Researcher: The target is a single-stranded DNA-binding protein from Veillonella sp., or possibly one domain of it: MNEVYLMGNLTKDVEIRYTKTNKMVCTYTVACSERFIAGDGTEKEVTAFVNCVSWNYDAEKVVHGKKGNRIMLNGRINTRSYEDSNNNKHYVTEVITKNVVLDTFKSNSTGDFESFGNDNKSEEVPF

The starting design is a 65-residue minibinder: DKEIEERFIRSVKLNIFFFIIQIIKALMSNDSEEEKIKKIIEAIREFINTMITIIKDYIEDKKKQ

Predicted structure:
């Protein structure tokens, strides 16, 4: 079983590419934030930035995505490696979407600045 | 035709899933009762907005057939 469920906001506008076989692919990053009460009783916020890839049908649903838009998705974790020209091995972890809904009613980009203000506390991850 | 219907159903299920999780998280939080109610109202608003988006996508997909 390899199932991932994410809900959050786009960190930047969606990037669009087409393969040589004319298959649509979109890449983007979702900011997923959670609040919790730390062991010292203070409220902390943790934000994960998850790289996502959408193909064909899912790409068509996200192609117009802009920074700050709310998005929800289901997908699978994909892990891969490659070697660069210097023989350094790189590991990539990404979510390949199976279902995606882009909510165009998200209008608040100033909320991202509010999240940046809270990031100073996220360094104290209790895990 | 079936593909469009299946995608619509999956999108509706996804929206319901996240809505239920948001409600559970709000109810189980250490927040005040007023903050819990505010989070629940916001979750309801987001659920409705996302459902409208899902329906719009469905209508557009049917028009392309």
């Amino acid at each position: 079983m390899n199932e991932v469920y994410l809900m959050g906001n786009l960190t930047k506008d969606v990037e669009i590419r087409y393969t040589k076989t004319n298959k649509m692919v979109c890449t983007y990053t979702v900011a997923c934030s959670e609040r919790f009460i730390a062991g010292d009783g203070t409220e902390k916020e943790v934000t994960a930035f998850v790289n996502c890839v959408s193909w064909n049908y899912d790409a068509e649903k996200v192609v117009h995505g802009k920074k700050g838009n709310r998005i929800m998705l289901n997908g699978r974790i994909n892990t891969r490696s490659y070697e660069d020209s210097n023989n350094n091995k790189h590991y990539v972890t990404e979510v390949i979407t199976k279902n995606v809904v882009l909510d165009t009613f998200k209008s608040n980009s100033t909320g991202d600045f509010e999240s940046f203000g809270n990031d100073n506390k996220s360094e104290e991850v209790p895990f | 035709d079936k593909e469009i219907e299946e995608r619509f159903i999956r999108s509706v299920k996804l929206n319901i899933f996240f809505f239920i999780i948001q409600i559970i998280k709000a109810l189980m939080s250490n927040d005040s009762e007023e903050e819990k109610i505010k989070k629940i109202i916001e979750a309801i608003r987001e659920f409705i907005n996302t459902m409208i988006t899902i329906i719009k996508d469905y209508i557009e997909d049917k028009k392309k057939q």

Where does it sit?

Modeller: Two binder helices lie across the target's strands. On the first, Leu14, Phe17 and Phe18 cover a patch formed by target Tyr5, Leu6, Met7, Met72 and Leu73. The second runs past target Arg70, Val101, Asp103 and Phe105 and reaches a target helix at Lys61. Every structure here, and every gain, loss or tie, is a computed estimate rather than a measurement. Each step is compared with the template, meaning the best design so far.

Researcher: Would Ile4Ala hurt the binder's grip on the target?

Modeller: No, predicted binding holds steady. Neither side chain makes lasting contact from this spot early in the first helix. Elsewhere, binder Thr53 meets target Val101 and binder Lys64 pairs with target Glu60, to no net benefit. The template keeps Ile4.

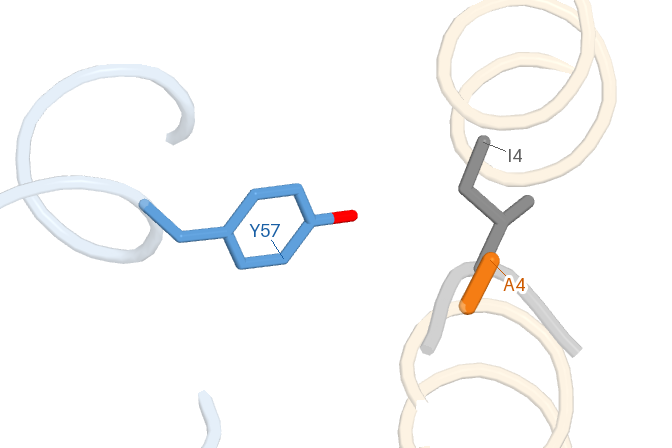
Ile4Ala with target Tyr57; close-ups show the old side chain in gray, the new one in orange and target residues in blue. Each close-up shows one of several predicted models, with close polar atoms joined by dashes; the text goes by what most predictions agree on, which may be fewer bonds.

Researcher: If the Phe17Trp variant were built, would it beat the template?

Modeller: Probably not; it is predicted to fall short. Phe17 rests against target Tyr5, and tryptophan loses that contact. Its larger double ring may not settle in the same place.

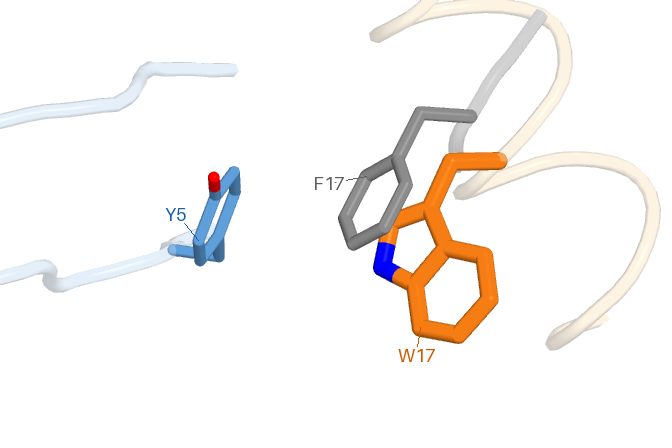
Phe17Trp with target Tyr5.

Researcher: Should I worry that Phe17Tyr might wreck binding?

Modeller: No, it seems to leave predicted binding alone. Tyrosine keeps the contact with target Tyr5, suggesting that a six-membered ring fits here with or without a hydroxyl. With nothing gained, Phe17 stays.

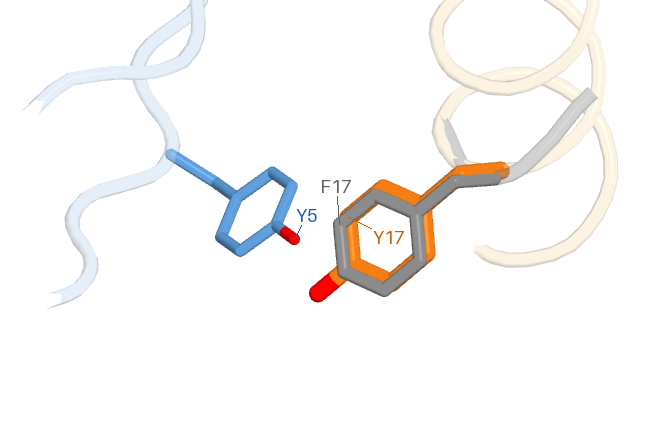
Phe17Tyr with target Tyr5.

Researcher: Does Glu46Gln hurt binding?

Modeller: No, computed binding is essentially unchanged. Glu46, on the second helix, lies against target Arg70 and forms a salt bridge with it. Glutamine keeps the packing and offers a hydrogen bond instead, which apparently serves about as well. The template keeps Glu46.

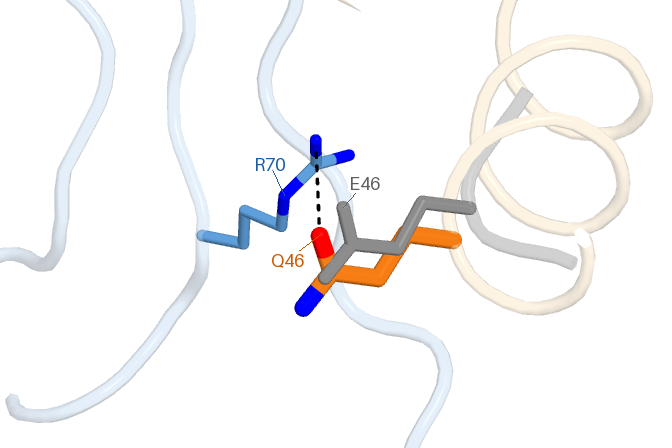
Glu46Gln with target Arg70.

Researcher: Would Asn15Phe together with Ile54Ser loosen the binder's hold?

Modeller: Yes, the pair is expected to weaken binding. In the template, Asn15 grazes target Met72 and Ile54 leans on target Val101. The variant has no reliable placement, so its contacts can't be read. Added bulk at 15 or lost hydrophobic surface at 54 could be responsible, but the two aren't separated. Neither is kept.

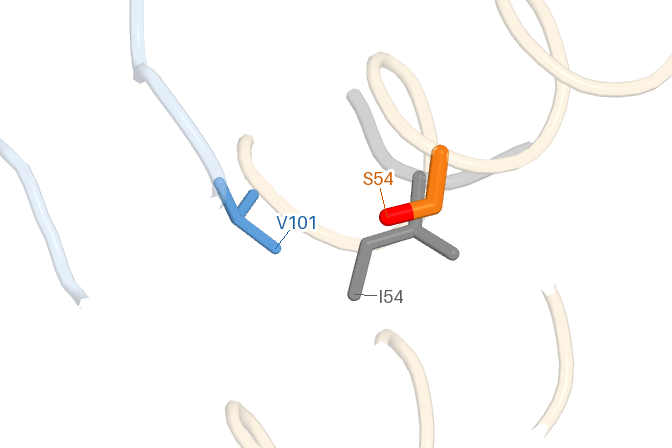
Ile54Ser with target Val101.

Researcher: Would a Thr50Ser variant bind better than the template?

Modeller: Most likely, yes; the prediction improves. Thr50, in the middle of the second helix, sits against target Met72 and Val101 and hydrogen-bonds to target Asp103. Serine only brushes them, but binder Asn15 now settles against Met72 and binder Thr53 against Val101. Removing a methyl group may let the neighbouring side chains seat better. Ser50 joins the template.

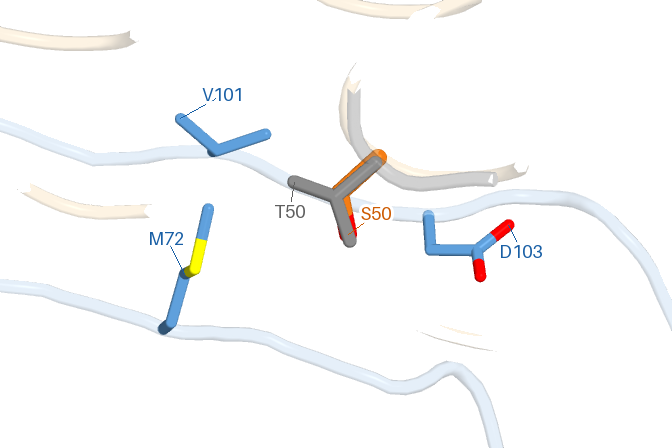
Thr50Ser with target Met72, Val101 and Asp103.

Researcher: Is Leu14Val something to worry about?

Modeller: Yes, binding is predicted to worsen sharply. Leu14 spans target Tyr5, Met72 and Leu73, while the shorter valine reaches only Tyr5. Binder Arg10 also loses a backbone hydrogen bond to target Asn99, and a new contact between binder Ser50 and Met72 doesn't compensate. Valine seems a poor match for the space leucine fills.

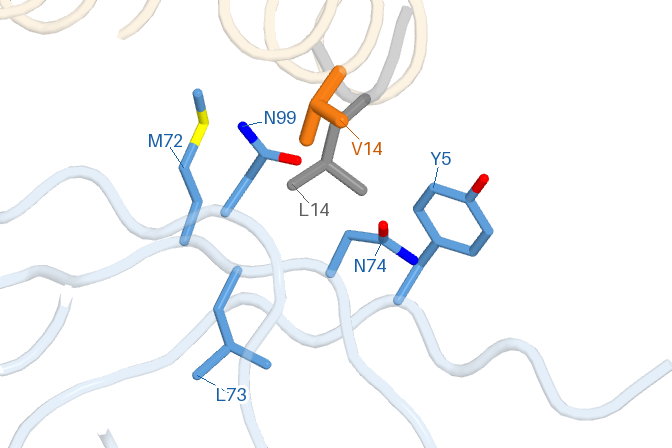
Leu14Val with target Tyr5, Met72, Leu73, Asn74 and Asn99.

Researcher: Does Ser11Asn harm binding?

Modeller: No, the estimate is about level. Ser11, on the first helix, hydrogen-bonds to target Asn99, whereas asparagine lies against target Val101. Binder Arg10 trades its backbone hydrogen bond to Asn99 for packing against it. These exchanges appear to cancel, and the template keeps serine.

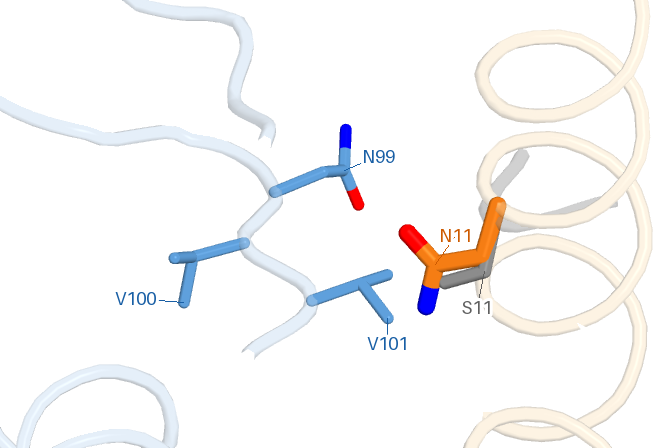
Ser11Asn with target Asn99, Val100 and Val101.

Researcher: Would Phe18Tyr hurt the grip?

Modeller: Yes, it would weaken predicted binding greatly. Phe18 nestles among target Tyr5, Leu6, Met7 and Met72, and with tyrosine the binder can't be placed with any confidence. A hydroxyl buried in this largely hydrophobic site would plausibly lack room or a hydrogen-bond partner, although the same addition is tolerated at neighbouring position 17. Phe18 stays.

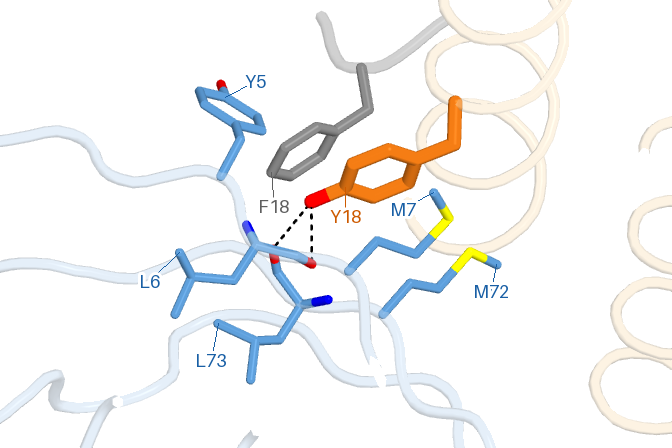
Phe18Tyr with target Tyr5, Leu6, Met7, Met72 and Leu73.

Researcher: Assuming Asn30Lys were made, would it outdo the template?

Modeller: Probably not; they are computed to be even. Asn30, in the loop between the binder's helices, only skims target Ile37 and Glu43. Lysine could in principle pair with that glutamate, but it makes no lasting contact. The change is dropped.

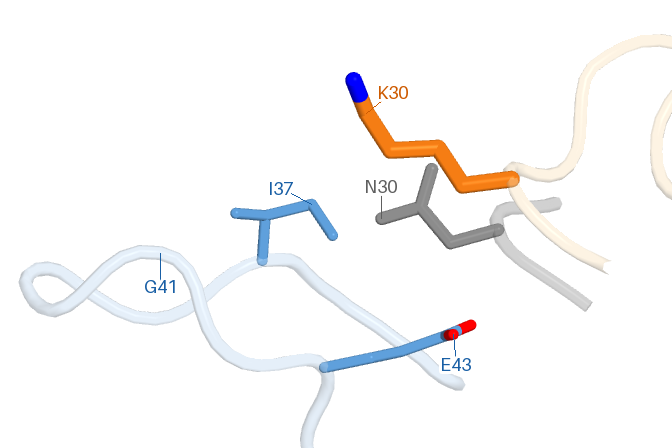
Asn30Lys with target Ile37, Gly41 and Glu43.

Researcher: I'm worried Leu14Ile might spoil binding. Should I be?

Modeller: Yes, the predicted loss is large. Isoleucine keeps target Met72 but gives up Tyr5 and Leu73, touching the polar Asn74 and Asn99 instead. Binder Arg10 again loses its backbone hydrogen bond to Asn99. Isoleucine is the same size as leucine but, like valine, branches next to the backbone, so shape seems to matter as well as hydrophobicity.

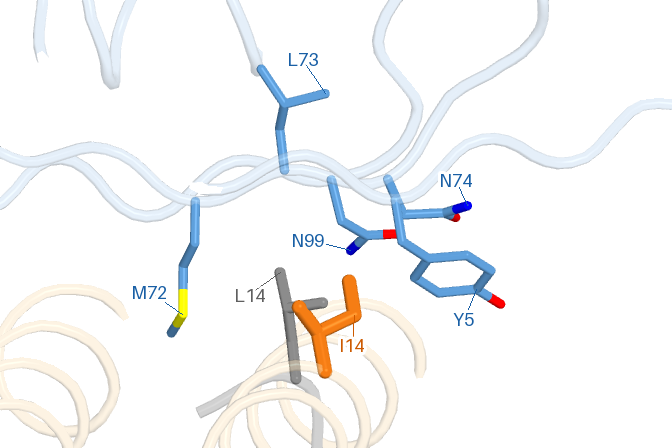
Leu14Ile with target Tyr5, Met72, Leu73, Asn74 and Asn99.

Researcher: Does Leu14His hurt binding?

Modeller: Yes, modelled binding suffers badly. Leucine's contacts with target Tyr5, Met72 and Leu73 give way to a complex too uncertain to interpret. A flat, polar ring probably suits neither the shape nor the chemistry of this patch. Leu14 remains.

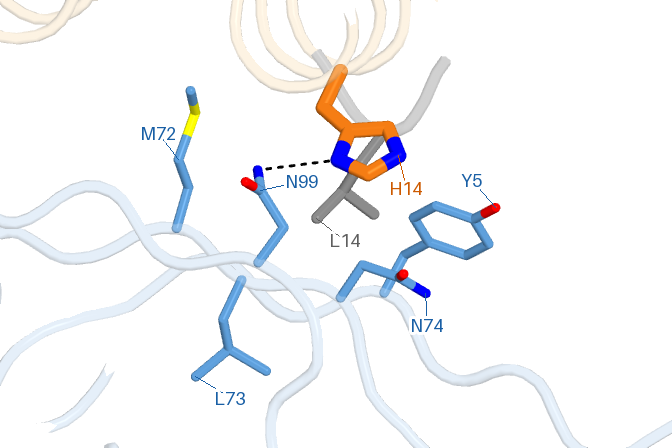
Leu14His with target Tyr5, Met72, Leu73, Asn74 and Asn99.

Researcher: Would Thr53Ile weaken the binder's hold?

Modeller: No, it is expected to improve it. Thr53, on the second helix, touches target Val101, while isoleucine lies against target Asp103 and Phe105. Replacing a hydroxyl with a longer hydrocarbon arm likely gives the Phe105 ring a better surface to rest on. Ile53 enters the template alongside Ser50.

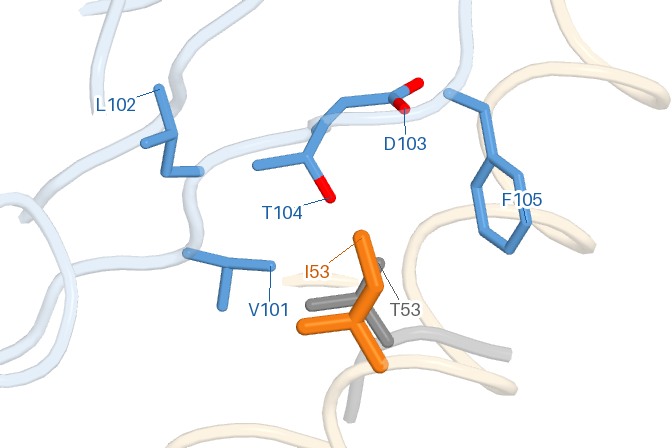
Thr53Ile with target Val101, Leu102, Asp103, Thr104 and Phe105.

Researcher: If Arg45Asn were built, would it beat the template?

Modeller: Probably not; predicted binding is weaker. Arg45, also on the second helix, has only a glancing contact with target Asn108, and asparagine has no consistent partner. So small a difference doesn't explain the result, though asparagine is generally less comfortable in a helix. Arg45 stays.

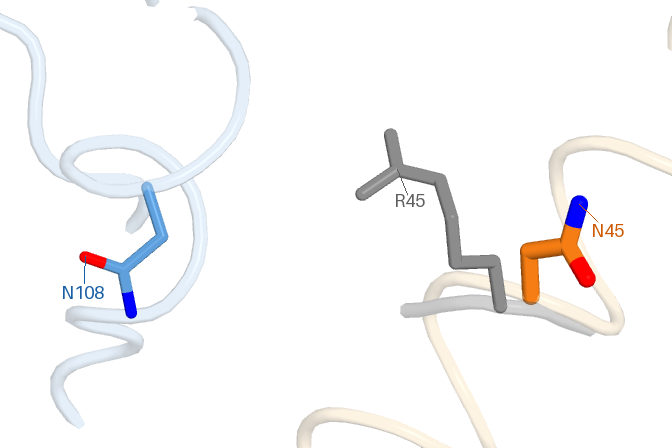
Arg45Asn with target Asn108.

Researcher: Should I be concerned about Asp61Met?

Modeller: Yes, binding is predicted to decline. Near the end of the second helix, binder Asp61 lies against target Tyr57, hydrogen-bonds to it and forms a salt bridge with target Lys61. Methionine retains only the packing on Tyr57. Binder Asp57 also loses its contact and salt bridge with Lys61, so this end of the interface seems to depend on polar pairing. The aspartate stays.

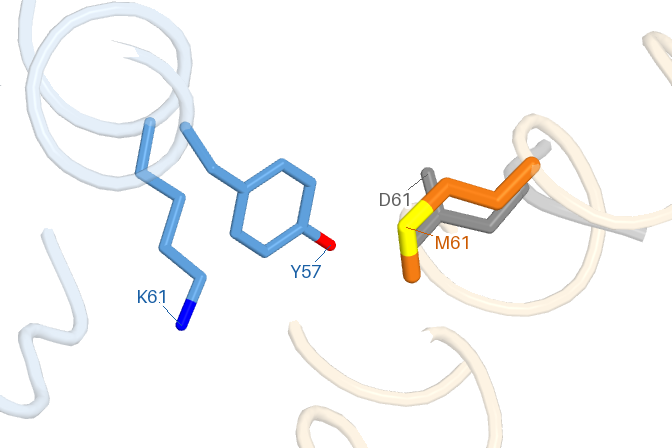
Asp61Met with target Tyr57 and Lys61.

Researcher: Do Arg10Glu and Ser11Asn together hurt binding?

Modeller: No, they help in the prediction. Position 10 just grazes target Asn99, before and after. Asn11 sits against target Val101, which serine only brushes in this template, and binder Leu14 picks up target Asn74. Ser11Asn alone is neutral on the template without Ile53, but Arg10Glu has no test of its own, so the credit belongs to the pair. Both are carried forward.

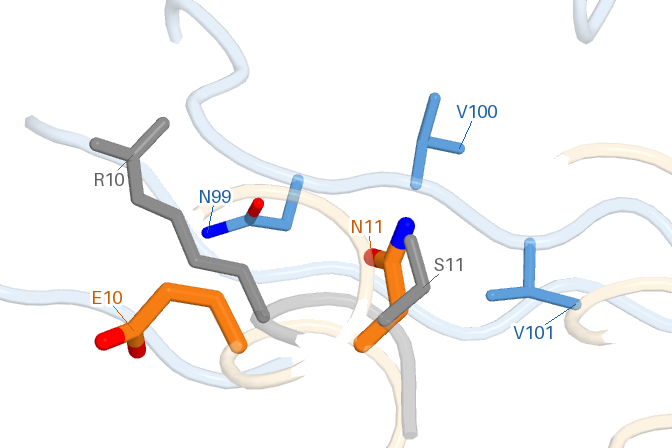
Ser11Asn and Arg10Glu with target Asn99, Val100 and Val101.

Researcher: Would Lys39Arg, Glu46Asp and Lys56Leu together hurt the grip?

Modeller: No, they would strengthen predicted binding. All are on the second helix. Asp46 keeps the packing and salt bridge with target Arg70 and adds a salt bridge to target Lys106, though it comes near the like-charged target Asp103. Position 39 remains a positive charge near target Arg35, and neither residue at 56 holds a contact. Binder Arg45 now sits near the like-charged Lys106, and binder Leu14 lets go of target Asn74 and Asn99. The added salt bridge is a plausible contributor, but no change is isolated. All three are kept.

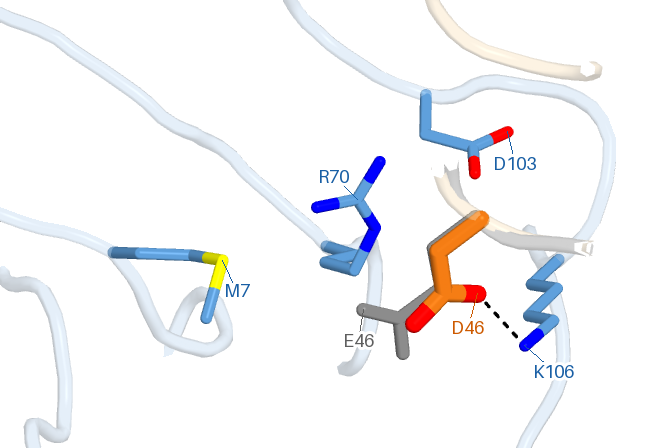
Glu46Asp with target Met7, Arg70, Asp103 and Lys106.

Researcher: Which design comes out best overall?

Modeller: This last template, with Arg10Glu, Ser11Asn, Lys39Arg, Glu46Asp, Thr50Ser, Thr53Ile and Lys56Leu. It is predicted to bind far better than the starting design, with a confidently modelled interface: DKEIEERFIENVKLNIFFFIIQIIKALMSNDSEEEKIKRIIEAIRDFINSMIIIILDYIEDKKKQ

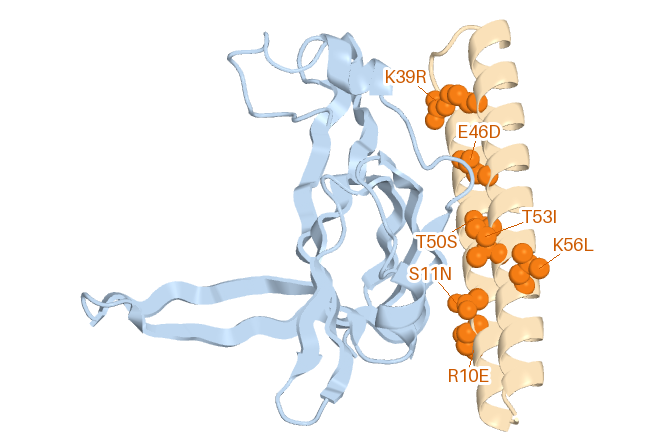
The whole final complex, with the target in pale blue, the binder in pale orange and side chains that differ from the start as orange spheres.

Researcher: So what does this target want from a binder?

Modeller: The predictions favor a closely fitted hydrophobic core on the first helix: leucine at 14 and phenylalanine at 18, over target Tyr5, Leu6, Met7, Met72 and Leu73. Position 17 takes phenylalanine or tyrosine against Tyr5.

On the second helix they favor a small serine at 50, which ends up hydrogen-bonded to target Arg70, and isoleucine at 53 against target Val101, Asp103 and Phe105. Polar pairs flank these. Position 46 accepts an acid or glutamine facing Arg70, and binder Asp57 and Asp61 engage target Lys61 and Tyr57. Glu10 with Asn11, and Arg39 with Asp46 and Leu56, are supported only as groups.

They argue most strongly against valine, isoleucine or histidine at 14 and a hydroxyl on the ring at 18. They also disfavor tryptophan at 17, asparagine at 45, methionine at 61, and phenylalanine at 15 combined with serine at 54. The changes at the outlying positions 4 and 30 offer no predicted gain.